Biochemist: The target is a phosphopantetheine-binding protein from Xenorhabdus, or possibly one domain of it: QETSFARESYVAPEGEVEEQMAALWSALLGIGQVGRHDDFFALGGHSLRAIRLINLVQQHFAVHIELSRLFRHSTLTDFSRQVLLAVLTNEFNSDELNELVSTRGENYE

The starting binder is a nanobody: QVQLQESGGGLVQAGGSLRLSCAVSGITFSGYNAYWYRQAPGKQRELVAIIILGTTTKYADSAKGRFTISRDNTKNTVYLQMDNLKPEDTAVYYCNARRLGRSYWGQGTQVTVSS

Predicted complex (target, then binder):
């Protein structure tokens, strides 16, 4: 049962973007469950992991999103909102889109 | 165990239509984003269409207005409806499903558009 840490009370991800984002955070950070109010950096995210998260998010959601958005919106729900906005508003030409979702060099296991 | 199988390719005259299907087995497809790529002889594989978050779609410039990607999660299938086909659409078309860094590819289906 447990961690000895005091974490925010768990509230499950709400909606498709948060659910998919929670799975990305869980895989990246090695944590079994990520709640919507959890903070990326409080869960053990550091600068290298933040950069890796941005790369995964950009490939997975086919968006461009600045690293600064994660720093300023660091809970799961707040960052997911930023990503959803990018999904709905970003536009790419063919070369840009292809590069964003390229599997070349993909490596996480 | 995971299989993606494309079908629906073939020979079609310019201006015609084809509907490609990609049947997915061995995974719960609804949690995956899906993609169509194509590769013409002597060229690099290029992205054609993406469907993410269940229903959000994005298209390469060459496909916009002519191709439509869709999915049916109850059948674990993703589709590419191709209308107003042109000879330059001739290629092997591949489906791809991705989640959490896992990426699965079909073997491809040939589309040949004659003038």
């Amino acid at each position: 049962q447990e961690t000895s840490f005091a974490r925010e009370s768990y509230v499950a991800p709400e909606g498709e973007v948060e659910e998919q984002m929670a799975a990305l955070w869980s895989a990246l950070l090695g944590i079994g469950q990520v709640g919507r109010h959890d903070d990326f950096f409080a869960l053990g995210g550091h600068s290298l992991r933040a950069i890796r998260l941005i790369n995964l998010v950009q490939q997975h959601f086919a968006v461009h999103i600045e690293l600064s958005r994660l720093f300023r919106h660091s809970t799961l729900t707040d960052f997911s909102r930023q990503v959803l906005l990018a999904v709905l508003t970003n536009e790419f030409n063919s070369d840009e889109l292809n590069e964003l979702v390229s599997t070349r060099g993909e490596n996480y296991e | 165990q995971v299989q993606l199988q494309e079908s629906g390719g073939g020979l079609v005259q310019a201006g015609g239509s084809l509907r490609l299907s990609c049947a997915v087995s061995g995974i719960t497809f609804s949690g995956y984003n899906a993609y169509w790529y194509r590769q013409a002889p002597g060229k690099q594989r290029e992205l054609v269409a993406i469907i993410i978050l269940g229903t959000t779609t994005k298209y390469a410039d060459s496909a916009k207005g002519r191709f439509t990607i869709s999915r049916d999660n109850t059948k674990n299938t993703v589709y590419l409806q191709m209308d107003n086909l042109k000879p330059e659409d001739t290629a092997v078309y591949y489906c791809n499903a991705r989640r959490l860094g896992r990426s699965y590819w079909g073997q491809g289906t040939q589309v040949t558009v004659s003038s």

Where do they meet?

Structural biologist: On a mostly helical surface. Numbering each chain sequentially, the binder's CDR2 and framework Leu47 cover target Phe61, Val87, Leu97 and Val101, while binder Asn33, Tyr37, Lys58 and Arg98 hydrogen-bond to the target backbone. All structures and outcomes here are computed, not measured.

Biochemist: Is the K58F, S103A mutant a stronger binder than the starting design?

Structural biologist: No, it is predicted to be far weaker. Binder Lys58 lies against target Ala62 and Leu97 and hydrogen-bonds to the backbone of Val87 and Asn90, while binder Ser103 only grazes the target. Phenylalanine cannot donate those bonds, a plausible cause, but the mutant cannot be placed reliably.

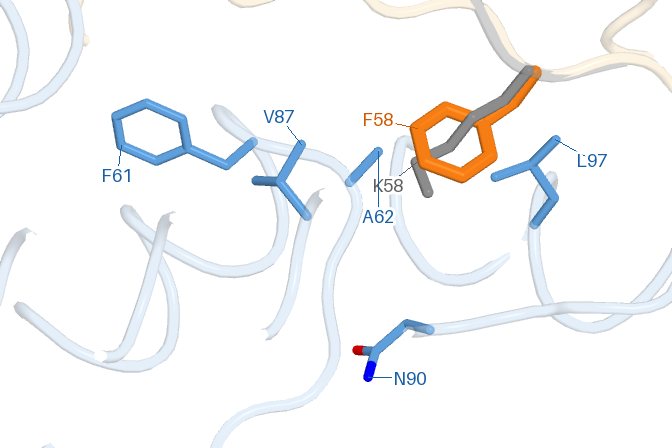
K58F laid onto the earlier pose near target Ala62, Val87, Asn90 and Leu97, with the old side chain gray, the new one orange and target residues blue. In every panel, a dashed line is a polar contact in that particular model; the text goes by what most predictions agree on, which may be fewer bonds.

Biochemist: How does R99Y affect binding?

Structural biologist: Favourably: predicted binding improves, making this the running best. In CDR3, Arg99 has no stable contact and Tyr99 only brushes target His60. The gain may be indirect: binder Asn33 now hydrogen-bonds to target Gln20, and binder Tyr35 to the backbone of target Gln59 and His60, although binder Lys58 and Asp61 lose some contacts.

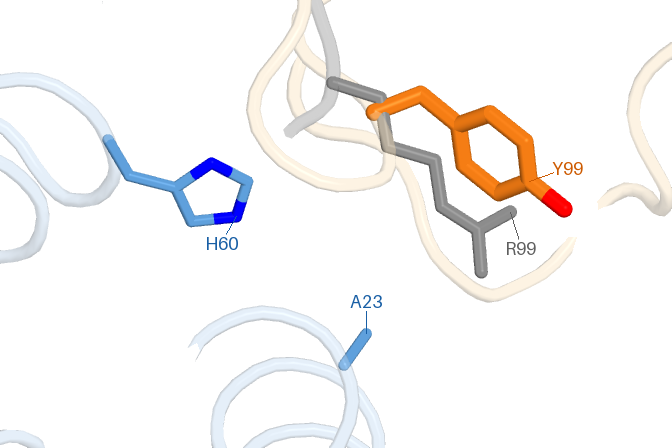
R99Y with target Ala23 and His60.

Biochemist: Do I52V and R102T leave affinity intact?

Structural biologist: No, predicted affinity drops. Ile52 in CDR2 rests on target Phe61 and Val87, which the shorter valine hardly reaches. In CDR3, Thr102 loses arginine's faint contact with target Asn107 and Tyr108. Either replacement could be responsible.

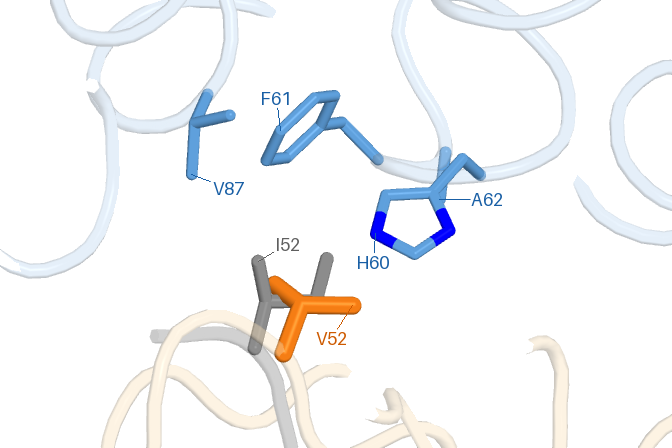
I52V with target His60, Phe61, Ala62 and Val87.

Biochemist: Does the G54L mutant bind more strongly than the running best?

Structural biologist: No, far more weakly, by prediction. Gly54 in CDR2 skims target Glu16, leucine finds no lasting partner, and binder Tyr37 comes away from target Thr103. The contacts explain little; perhaps the loop needs glycine's small size or backbone freedom.

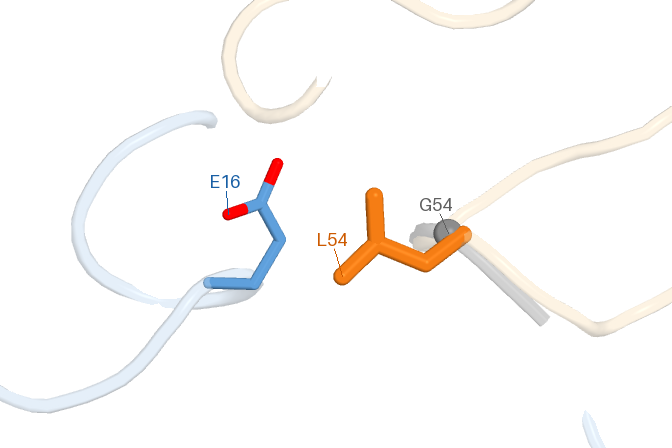
G54L with target Glu16.

Biochemist: Characterise the effect of K58M with S103A.

Structural biologist: Very unfavourable: modelled binding suffers greatly, and no dependable pose emerges. In the running best, binder Lys58 touches target Leu97 and hydrogen-bonds to the backbone of Ala62, while binder Ser103 rests on target Tyr108. Methionine mimics lysine's nonpolar stem but lacks its charged tip, which may matter, though the serine changes too.

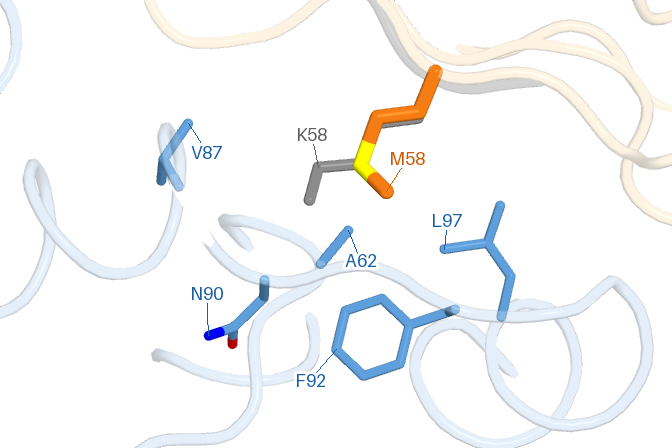
K58M laid onto the earlier pose, with target Ala62, Val87, Asn90, Phe92 and Leu97.

Biochemist: Is affinity preserved with Y35R and G101R?

Structural biologist: No, computed affinity falls steeply, and the binding position becomes uncertain. Tyr35 in CDR1 covers target Val101 and bonds to the backbone of Gln59 and His60; Gly101 in CDR3 grazes target Leu24, Tyr108 and Glu109. Arginine might put charge against a nonpolar patch at the former position or crowd the latter.

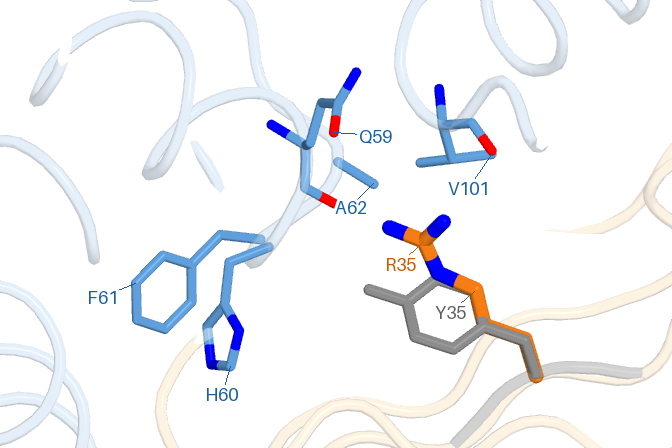
Y35R laid onto the earlier pose, with target Gln59, His60 and Val101.

Biochemist: Is the S30R, I52V mutant stronger than the running best?

Structural biologist: Yes, it is predicted to be stronger, and both replacements carry forward. Ser30 in CDR1 scarcely reaches target Glu19. Arginine forms a salt bridge with it, lies against target Glu16 and hydrogen-bonds through its own backbone to target Gln20. A long, positive side chain seems to suit this acidic helix. Binder Val52 here retains isoleucine's packing on target Phe61 and Val87.

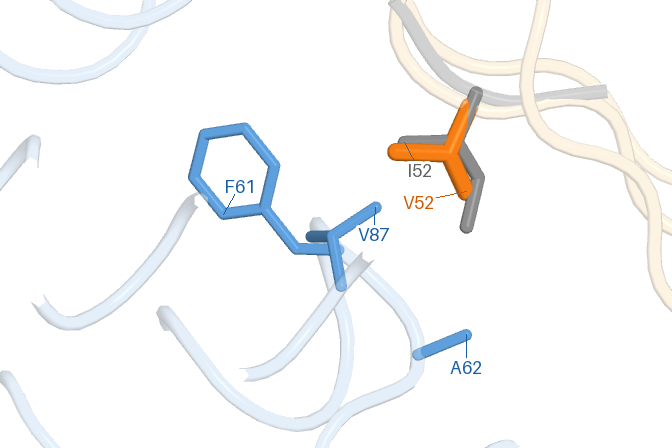
I52V with target Phe61, Ala62 and Val87.

Biochemist: What does R30S do to binding?

Structural biologist: Predicted binding suffers badly. Serine only brushes target Glu16 and Gln20, the salt bridge disappears, and the backbone of binder Arg98 loses its bond to target His60. Because binder Val52 stays, this isolates Arg30 as the likely source of the preceding gain.

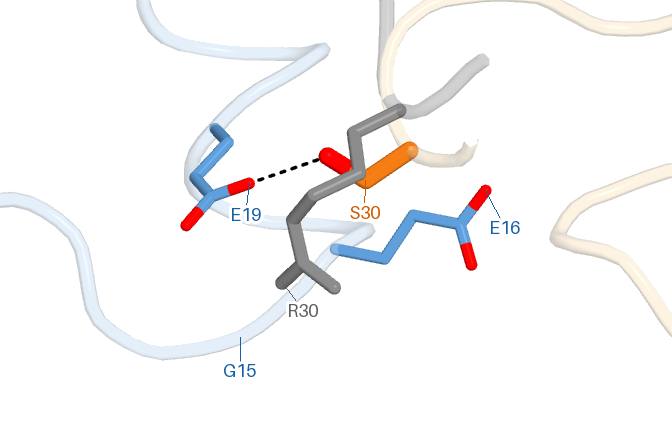
R30S with target Gly15, Glu16 and Glu19.

Biochemist: Do Y35F, T56I and R102T leave affinity unchanged?

Structural biologist: No, predicted affinity actually increases, and this becomes the running best. Binder Phe35 keeps its contact with target Val101 but gives up tyrosine's hydrogen bonds. In CDR2, Thr56 touches target Val87, whereas the more hydrophobic isoleucine also reaches Leu88. Binder residue 102 stays peripheral, near target Tyr108. Broader nonpolar packing may help, but no single replacement can take the credit.

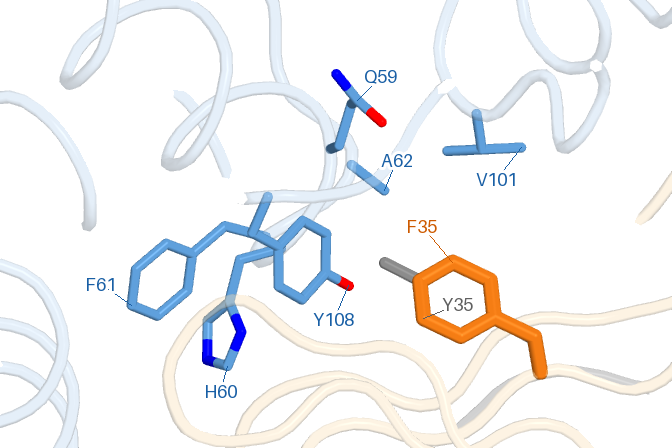
Y35F with target Gln59, His60, Ala62 and Val101.

Biochemist: Is the Y32N, N33T, G101W mutant a stronger binder?

Structural biologist: No, it is modelled as far weaker, and it docks differently. Binder Asn33 hydrogen-bonds to target Gln20 and His60, whereas threonine sits against target Glu91. Binder residue 32 loses its light touch on target Gln20, and binder Trp101 lies on target Ala62 and Val63, away from glycine's neighbours. Lost bonds or added bulk could explain the move.

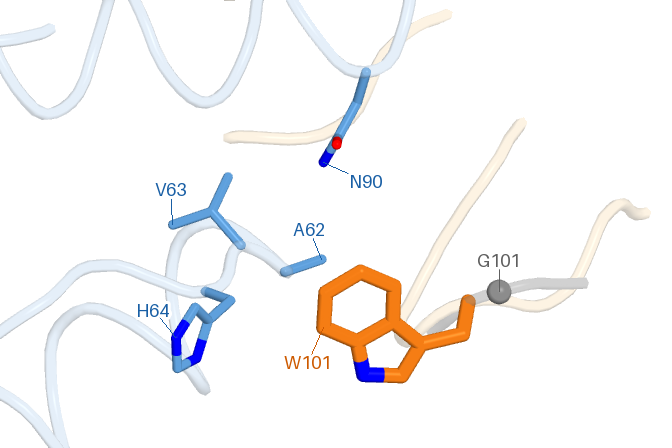
G101W with target Ala62, Val63, His64 and Asn90, the old binder laid onto the new pose.

Biochemist: Characterise the effect of R98Q.

Structural biologist: Unfavourable: computed binding suffers. Arg98 in CDR3 hydrogen-bonds to the backbone of target Gln59 and Val101. Glutamine keeps the contacts with target His60 and rests on Gln59, but makes neither of those bonds, and binder Tyr37 also loses its bond to target Val101. Arginine's reach and multiple donors probably let it bridge these segments.

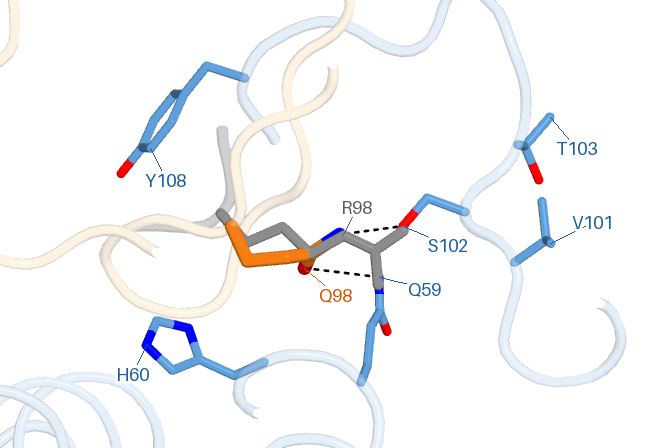
R98Q with target Gln59, His60, Val101 and Thr103.

Biochemist: Does affinity stay intact with F35I and R98T?

Structural biologist: No, predicted affinity drops sharply. Binder Phe35 and Arg98 both engage target Val101, but neither shorter, branched replacement holds any contact. The pose shifts, and binder Arg30 and Asn33 lose hydrogen bonds to target Gln20, suggesting that the disruption spreads along CDR1.

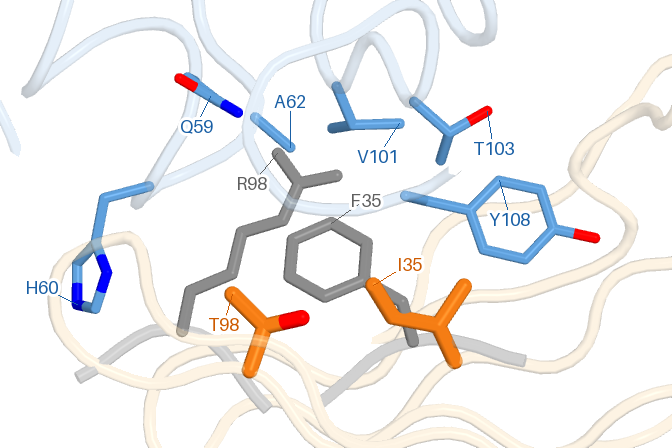
R98T and F35I with target Gln59, His60, Ala62 and Val101.

Biochemist: Is the S103A mutant stronger than the running best?

Structural biologist: No, it is predicted to be about equivalent, so serine stays. Binder Ser103 has no persistent contact here, and alanine just grazes target Glu106. This points to the Lys58 replacements as the trouble in the earlier pairs, though their backgrounds differ.

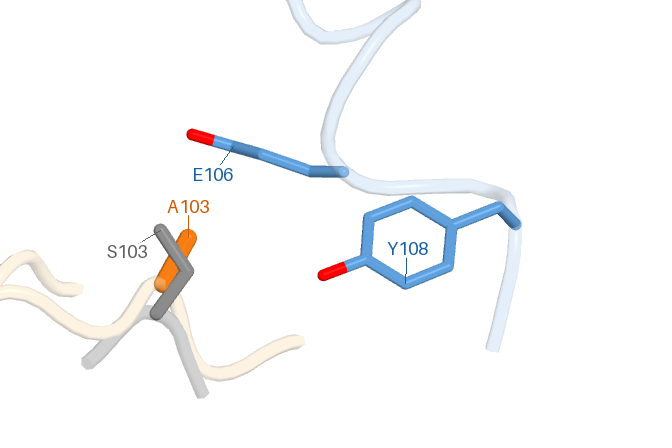
S103A with target Glu106 and Tyr108.

Biochemist: How do F29L and G54F affect binding?

Structural biologist: Very unfavourably, in the prediction. Binder Phe29 and Gly54 both skim target Glu16. Leu29 loses that touch while Phe54 presses against the glutamate, and binder Arg30 and Asp61 lose hydrogen bonds to target Gln20 and Ser94, respectively. As with G54L, bulk seems unwelcome, although F29L may contribute.

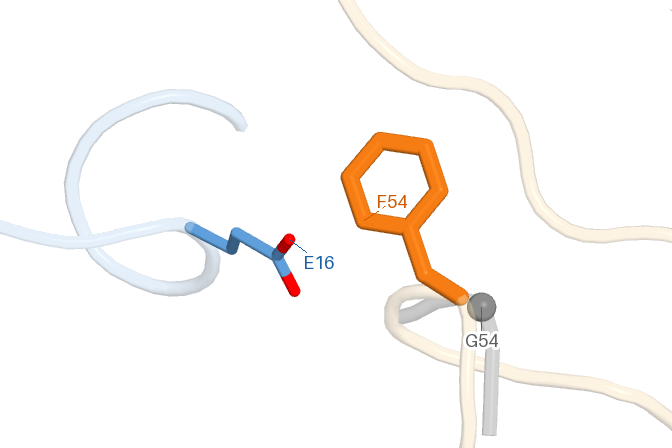
G54F with target Glu16.

Biochemist: Do N33D, R98L and G101A leave affinity intact?

Structural biologist: No, expected affinity plunges, with no trustworthy pose to inspect. Binder Asn33 and Arg98 hydrogen-bond to the target backbone at Gln59, His60 and Val101, and neither aspartate nor leucine has a side-chain donor. That could suffice, but alanine also adds bulk where binder Gly101 approaches target Leu24, Leu56 and Tyr108.

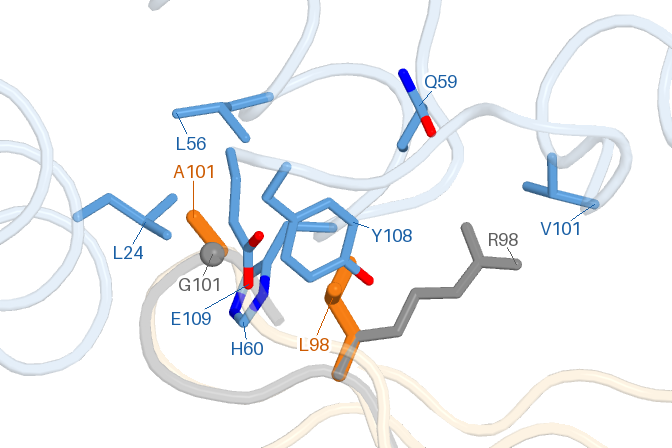
R98L and G101A laid onto the earlier pose, with target Leu24, Leu56, Gln59, His60, Val101 and Tyr108.

Biochemist: Is the K58G, T102R mutant a stronger binder?

Structural biologist: No, it is predicted to be weaker. Binder Lys58 lies along target Leu97, whereas glycine merely brushes Phe92. Binder Arg102 loses threonine's faint contacts with target Tyr108 and Glu109. The pose shifts, and binder Phe35 and Tyr37 lose contacts with target Val101, so lysine may help seat the binder, though its effect is not isolated.

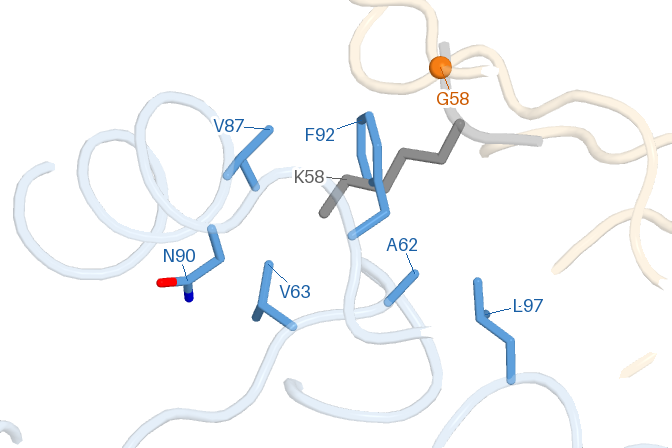
K58G with target Ala62, Val87, Phe92 and Leu97.

Biochemist: Which design is best overall?

Structural biologist: The one carrying S30R, Y35F, I52V, T56I, R99Y and R102T, predicted to bind far better than the start, with a confidently modelled interface: QVQLQESGGGLVQAGGSLRLSCAVSGITFRGYNAFWYRQAPGKQRELVAIIVLGTITKYADSAKGRFTISRDNTKNTVYLQMDNLKPEDTAVYYCNARYLGTSYWGQGTQVTVSS

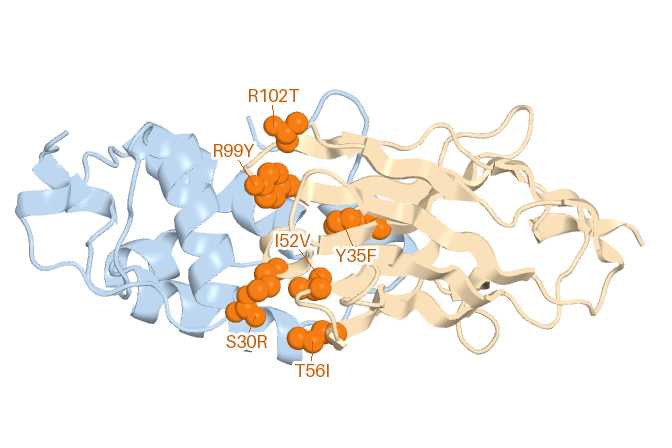
The final complex, with the target pale blue, the binder pale orange and side chains that differ from the start as orange spheres.

Biochemist: What does this target want from a binder?

Structural biologist: The predictions most clearly favour arginine at binder position 30, pairing with target Glu19, and at binder position 98, bridging the backbone of target Gln59 and Val101. They also prefer tyrosine to arginine at binder position 99, apparently for indirect reasons. Evidence from combined replacements supports keeping binder Asn33 to hydrogen-bond with target Gln20 and His60, and binder Lys58 beside target Leu97.

Around these, the favoured design covers nonpolar surface: an aromatic ring at binder position 35 on target Val101, binder Leu47 on target Leu97 and Val101, and aliphatic side chains at binder positions 52 and 56 on target Phe61, Val87 and Leu88.

In the binder, the predictions argue against enlarging Gly54 or removing the side-chain donors at 33, 58 and 98. Every mutant that replaces Gly101 also fares badly, though always alongside other replacements that could explain the loss.